How does a helical binder hold a surface where small hydrocarbon side chains lie among carboxylates? That is the problem posed by this site on a YHS domain-containing protein from Bosea, which offers alanines, valines and a tyrosine alongside acidic residues and a glycine-serine stretch of loop.

The target sequence is: MQPSSISGVALHGYDPVAYQVERRAVAGNPAYEIVHNGAVWRFVSAANREAFRDAPDVYEPAFAGFDASAVAQGRAVDIDPSQFAIVGSRLFLFRTQENRRRFVENTALMTMADTLWSDVSRSIAR

The starting minibinder, 75 residues long, is: SEEEEYDELILKLPKKIVSLHAQIEKIKKDKKARNSKKGKKKIKQLKKEIKELRKLLLKVIKRHQKFMAEKAARQ

Modelled complex:
Amino acid sequence: MQPSSISGVALHGYDPVAYQVERRAVAGNPAYEIVHNGAVWRFVSAANREAFRDAPDVYEPAFAGFDASAVAQGRAVDIDPSQFAIVGSRLFLFRTQENRRRFVENTALMTMADTLWSDVSRSIAR
Amino acid sequence: SEEEEYDELILKLPKKIVSLHAQIEKIKKDKKARNSKKGKKKIKQLKKEIKELRKLLLKVIKRHQKFMAEKAARQ
Repeated sequence: MQPSSISGVALHGYDPVAYQVERRAVAGNPAYEIVHNGAVWRFVSAANREAFRDAPDVYEPAFAGFDASAVAQGRAVDIDPSQFAIVGSRLFLFRTQENRRRFVENTALMTMADTLWSDVSRSIAR
Repeated sequence: SEEEEYDELILKLPKKIVSLHAQIEKIKKDKKARNSKKGKKKIKQLKKEIKELRKLLLKVIKRHQKFMAEKAARQ
């Protein structure tokens, strides 16, 4: 599954490791890239890139980086990389602050998104 | 609490893993160090430690997900 991106660059070039390690949205550097699942991922450092290469499932966003609230509605919607939440160990991304708020405040949306993701992912052109 | 313990480990372990990768990258940037017997041995040690911490992190994640599911089921 190719992650949510506009130009083949995952997460709009934001570093997926930085979300987990720094708990903030940090743009990656083109000097530190890897191709993973058909997309280019960027990192702030070689260390972050190698951490991702070694265990991408630890750092990858849920739902291929699509808006998690929208997945709960059966839709694949691109995101704003600054709108995120980490719940437990899982990184979720959102297009809007409102979608982030809804998801964080209503745990049933995570269950619904998990249930619908296989259908949503199949509907996305590959 | 158990929940707080999982939250702390989920926060700390990824940071430690990245720091170990940073140590490996530092050795690799120095041509003499990365080609030396001492440097190669240190990289091997760091990779082994990363592997063990990754196993622990995945176990913690799985146990945390199970704990949260059980908590939700109890209301």

The binder meets the target with helices 1 and 3. Each mutant is made from, and compared with, the best design so far, called the template. All structures and binding effects described here are predicted by computation, and none has been measured in a laboratory.

We begin in helix 1 with V18I, which leaves predicted affinity about the same. The binder's valine rests against target Val21, while the isoleucine reaches target Val17 instead. One hydrophobic contact replaces another, and the starting design remains the template.

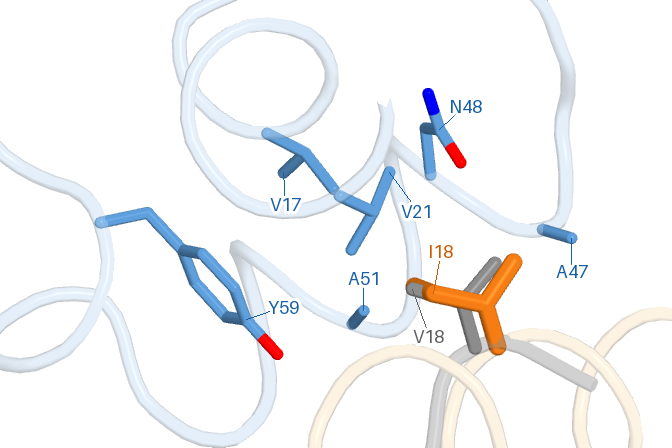
V18I, with the old side chain in gray, the new one in orange and target residues, including Val17 and Val21, in blue. Dashes in these pictures mark polar contacts in a single prediction; the discussion ignores those that don't recur across predictions.

With H21E, predicted affinity falls sharply. Binder His21 lies against target Ala47, Glu50 and Ala51, whereas glutamate finds no lasting partner. The binder also shifts, rearranging contacts along both helices. A likely cause is that a flat ring has given way to a negative charge beside the target's own Glu50.

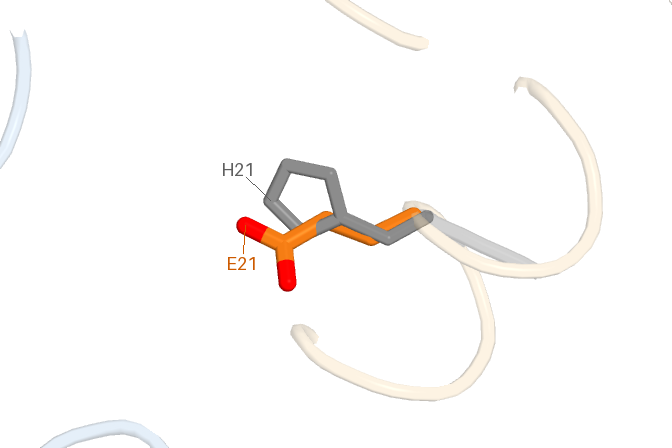
H21E, with the old binder laid onto the new pose and no target residue near enough to draw.

In helix 3, I61H is expected to hurt. Like isoleucine, histidine touches target Ser89, and it adds a hydrogen bond there, while the backbone of binder Pro14 gains one to target Tyr59. Polar groups must shed water to form such bonds, and here that cost may outweigh the return.

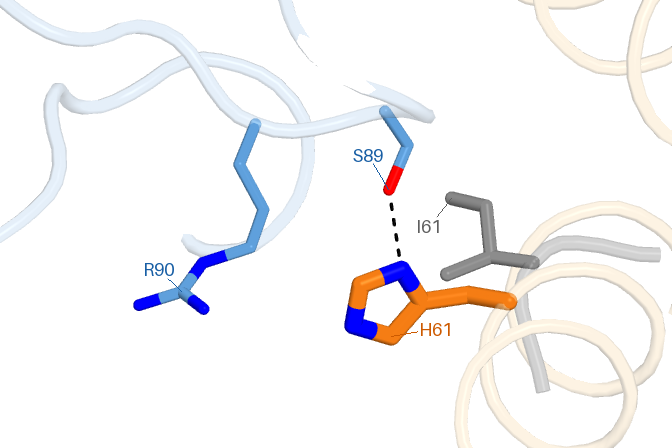
I61H beside target Ser89 and Arg90.

K15I makes little difference in silico. Lysine and isoleucine both lean on target Val21 from helix 1, which suggests that the hydrocarbon stem of lysine already supplies what this contact needs. Lysine stays.

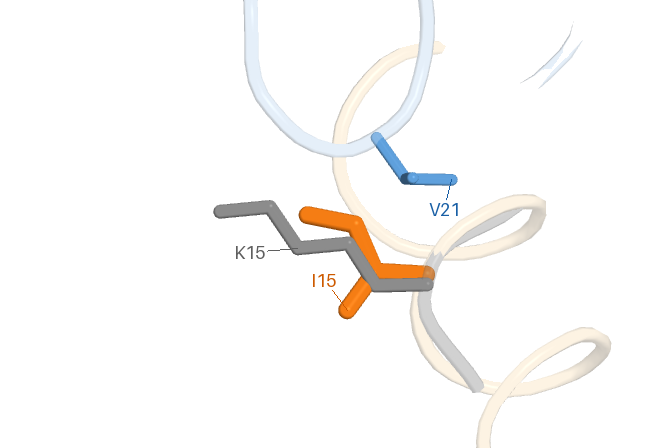
K15I beside target Val21.

The helix 3 mutant L58E performs about as well as the template in silico and is not retained. The leucine only grazes target Val58, and glutamate makes no stable contact, so there seems to be little here to lose.

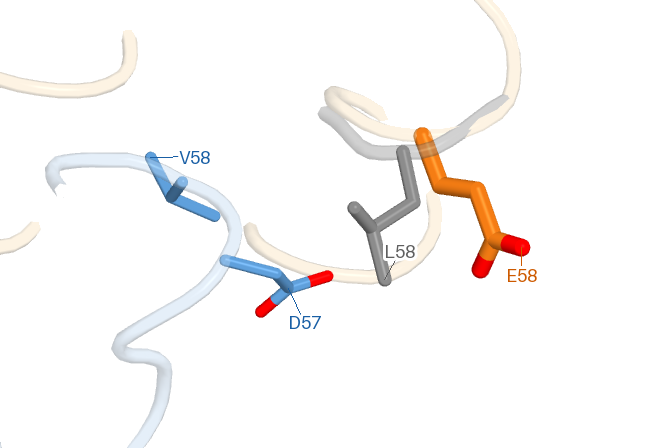
L58E near target Asp57 and Val58.

V18S is expected to hurt greatly. Where the binder's valine contacts target Val21, the serine mutant cannot be placed on the target with any confidence. We therefore have no new contacts to interpret, though a small hydroxyl side chain is plausibly a poor substitute in hydrophobic surroundings.

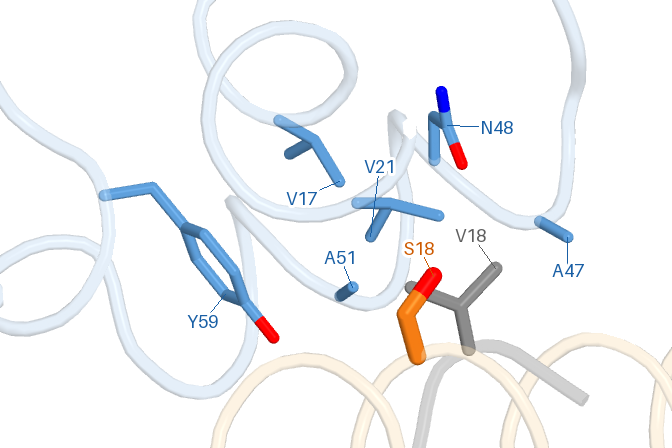
V18S with target residues including Val17, Val21 and Tyr59.

Under I61V, predicted affinity falls. Valine still meets target Ser89, and binder Pro14 gains a contact with target Tyr59, so the contacts do not explain the loss. The shorter side chain may simply fill the space less well.

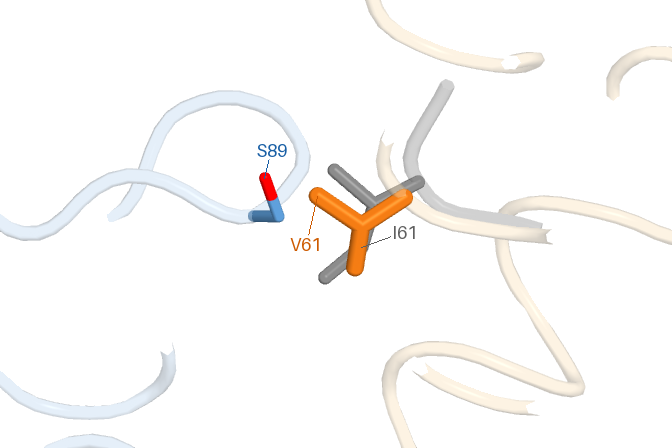
I61V beside target Ser89.

A22I, in helix 1, underperforms in silico. Alanine scarcely reaches target Ala47, whereas isoleucine settles against it. Binder Glu25 also gains contact with that alanine, and binder Pro14 engages target Tyr59. The cause of the decline is unclear, but added contact evidently does not guarantee a better prediction.

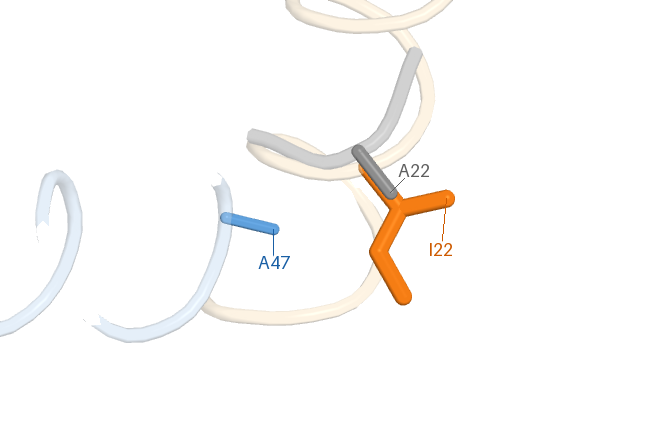
A22I beside target Ala47.

For V18L, predicted affinity falls steeply. Leucine keeps the contact with target Val21 and extends to target Ala47 and Asn48. Since its isomer isoleucine is tolerated, hydrophobicity alone cannot be the issue. Valine and isoleucine branch next to the backbone, while leucine branches one carbon farther out, perhaps putting bulk where it fits badly.

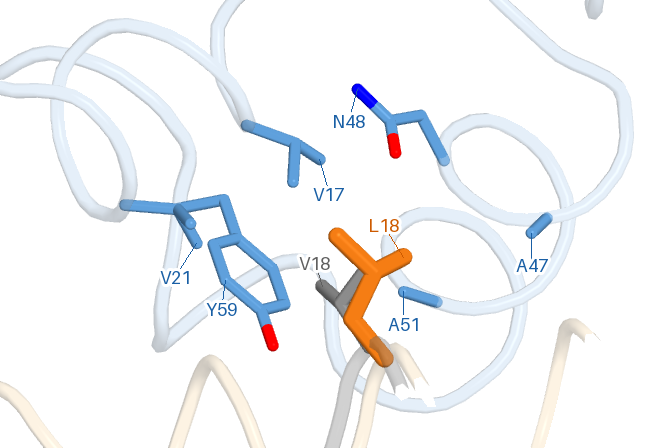
V18L with target residues including Val21, Ala47 and Asn48.

R54I, in helix 3, outperforms the template in silico. The arginine lies against target Asp54 and Ala55, forming a salt bridge with the aspartate and a hydrogen bond to its backbone. Isoleucine keeps only the alanine contact. An exposed salt bridge often yields little once desolvation and lost flexibility are paid for, so compact nonpolar packing may be the better bargain. Binder Pro14 also engages target Tyr59, but it does so in losing mutants too. This mutant becomes the template.

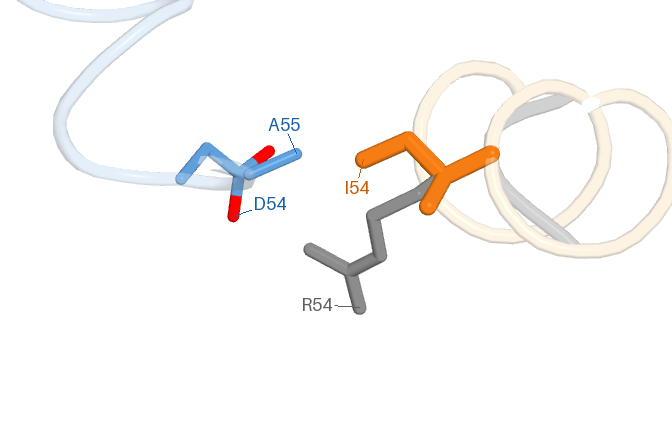
R54I beside target Asp54 and Ala55.

One helical turn along comes L57I, and predicted affinity rises. Both isomers sit against target Val58, but binder Ile17, over in helix 1, now meets target Ala51. The altered branching may let the two helices seat better together. The template now carries R54I and L57I.

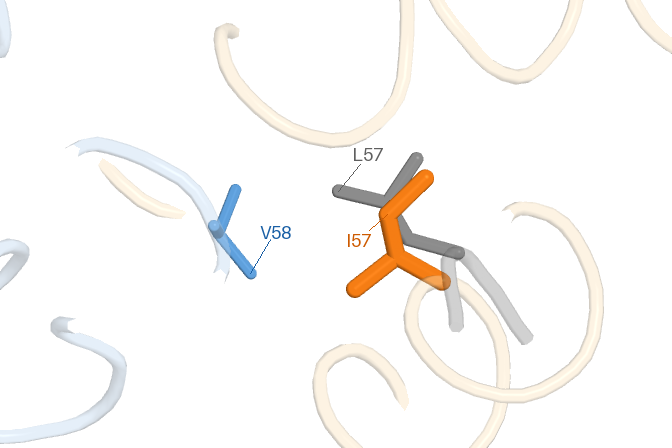
L57I beside target Val58.

P14M, in helix 1, is expected to help. Proline contacts target Val58 and Tyr59, with a backbone hydrogen bond to the tyrosine. Methionine preserves all of this and reaches target Gln20, so its long, flexible side chain probably fills the space more fully. Elsewhere, binder Asp7 gains a hydrogen bond to target Ser89 and binder Leu11 meets target Arg23, while binder Val18 eases away from target Val21 and binder Ile61 from target Ser89. P14M joins the template.

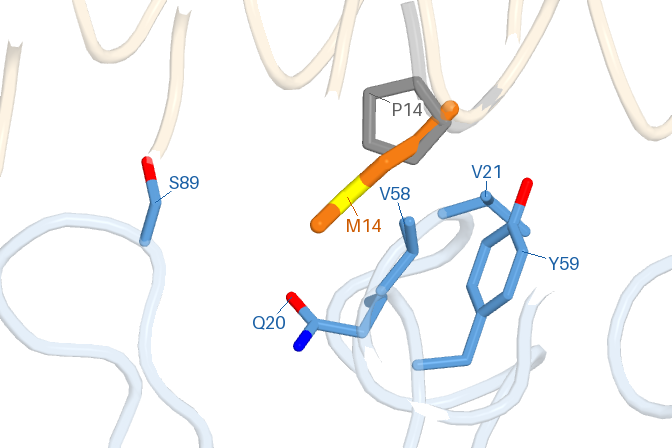
P14M with target residues including Gln20, Val58 and Tyr59.

With H64F, predicted affinity holds roughly level. Histidine merely brushes target Gly88 and Ser89 from helix 3, and phenylalanine covers them more closely, while binder Leu11 loses target Arg23. Closer contact with this loop brings no evident net benefit, so histidine stays.

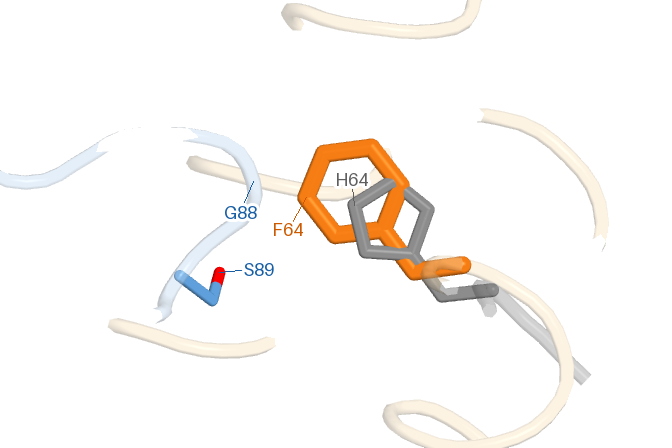
H64F beside target Gly88 and Ser89.

E25Y is expected neither to help nor to hurt. Either side chain rests on target Ala46. In the starting design, binder Glu25 lies near the like charge of target Glu50, yet replacing it gains nothing clear, which suggests that any repulsion is minor in this template. The mutation is set aside.

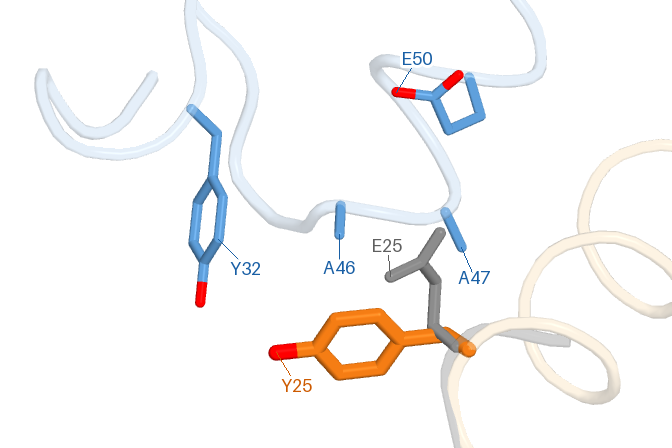
E25Y near target Tyr32, Ala46, Ala47 and Glu50.

I61M roughly matches the template in silico and is not carried forward. Binder Ile61 now lies against target Val58, as does methionine, and binder Leu58 joins that contact in the mutant. Read alongside histidine and valine, which are tested on an earlier template, this suggests a preference for a nonpolar side chain larger than valine.

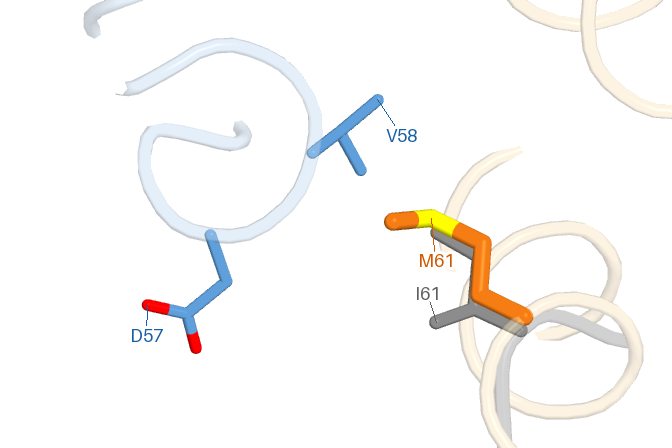
I61M near target Asp57 and Val58.

After I54F, predicted affinity falls. In this template the isoleucine touches target Asp54 and Ala55, and phenylalanine spreads farther, onto target Val58 and Tyr59. However, binder Met14 loses target Val58, binder Asp7 loses its hydrogen bond to target Ser89, and binder Leu11 moves from target Arg23 to Val21. The ring may compete for space that the methionine already uses well.

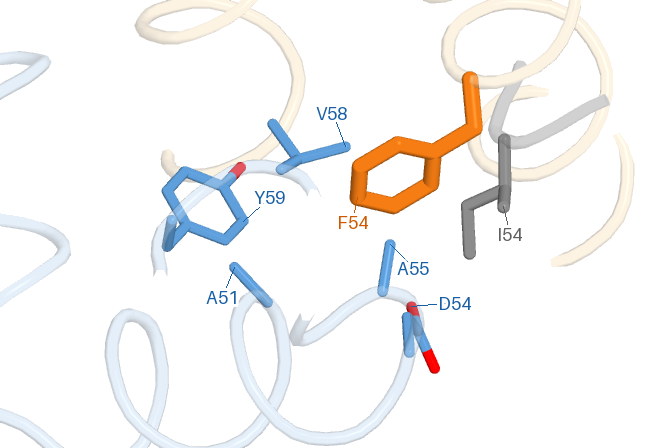
I54F with target residues including Asp54, Ala55, Val58 and Tyr59.

V18G underperforms in silico. By now the binder's valine only lightly touches target Val17, Val21, Ala47, Asn48, Ala51 and Tyr59, and glycine retains just a faint contact with Ala47. Binder Leu11 and Ile17 lose their packing, and binder Met14 its backbone hydrogen bond. Glycine probably leaves a gap, and its flexibility may loosen helix 1.

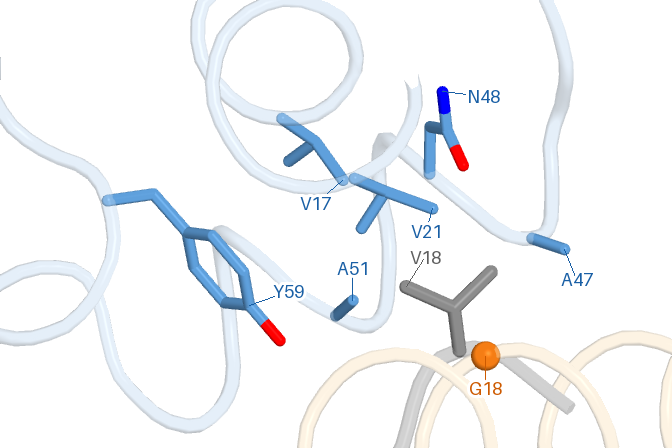
V18G with target residues including Val21, Ala47 and Ala51.

H21Y leaves predicted affinity essentially unchanged. Tyrosine keeps the histidine's contacts with target Ala47, Glu50 and Ala51 and its hydrogen bond to target Asp54. It also leans on that aspartate, but lacks the bond to the Glu50 backbone. Binder Leu58 gains target Val58 as binder Ile17 loses target Ala51. Unlike glutamate, another hydrogen-bonding ring appears to serve here, although the template keeps histidine.

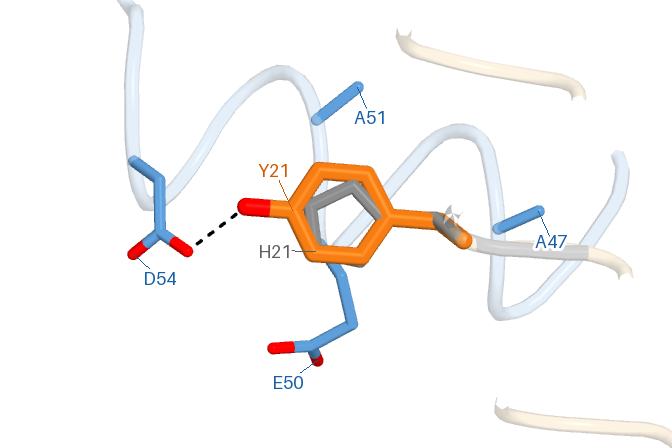
H21Y near target Ala47, Glu50, Ala51 and Asp54.

I54S is expected to hurt. Serine gives up the isoleucine's contacts with target Asp54 and Ala55 and holds none of its own. In helix 1, binder Met14 loses its backbone hydrogen bond, Ile17 loses its packing and Leu11 changes partner. New contacts from binder His64 and Gln65 to target Ser89 and Arg90 apparently do not compensate. Serine seems too small or too polar for this spot.

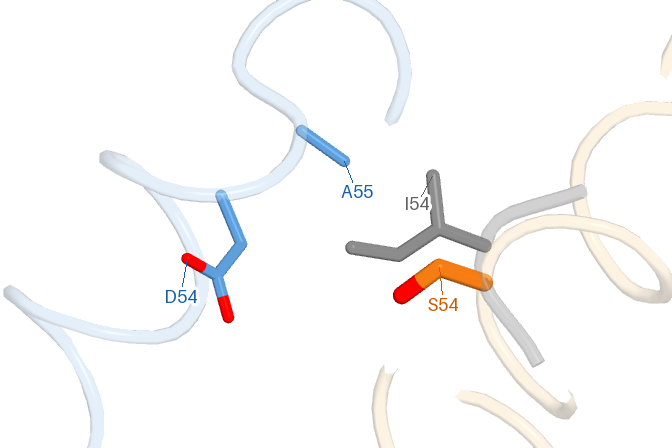
I54S beside target Asp54 and Ala55.

The best design overall combines R54I, L57I and P14M. It far outperforms the starting design in silico, and its interface is modelled with confidence.

Its sequence is: SEEEEYDELILKLMKKIVSLHAQIEKIKKDKKARNSKKGKKKIKQLKKEIKELIKLILKVIKRHQKFMAEKAARQ

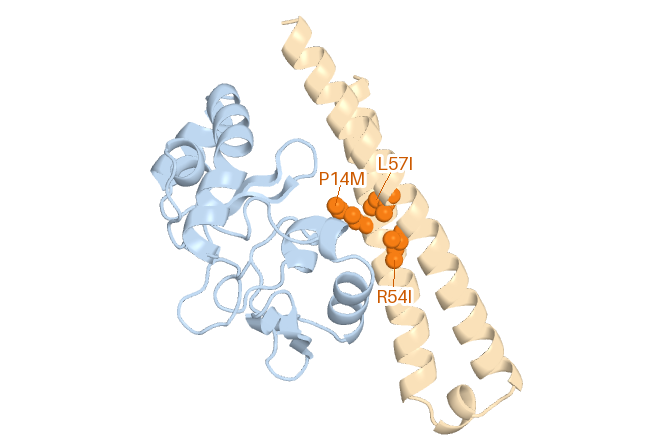
The whole final complex, with the target in pale blue, the binder in pale orange and the side chains from P14M, R54I and L57I as orange spheres.

What, then, does this target want? The predictions favor well-fitted nonpolar side chains around target Ala55, Val58 and Tyr59. On the binder, that means methionine at 14, isoleucine at 54 and 57, and isoleucine or methionine at 61. They also favor valine or isoleucine at binder position 18, and a hydrogen-bonding ring, histidine or tyrosine, at 21 to lie across target Ala47, Glu50 and Ala51. In the final model, binder Asp7 and Ile10 add contacts with target Ser89, though neither is tested by mutation. Binder positions 15, 25, 58 and 64 each accept the one substitution tried, without clear gain.

The predictions most strongly disfavor glutamate at binder position 21, beside the target's acidic residues, and serine or leucine at 18. They also count against glycine at 18, isoleucine at 22, histidine or valine at 61, and arginine, phenylalanine or serine in place of isoleucine at 54. Across this site, they favor matching the size and shape of a side chain to its space over simply adding contacts or hydrogen bonds.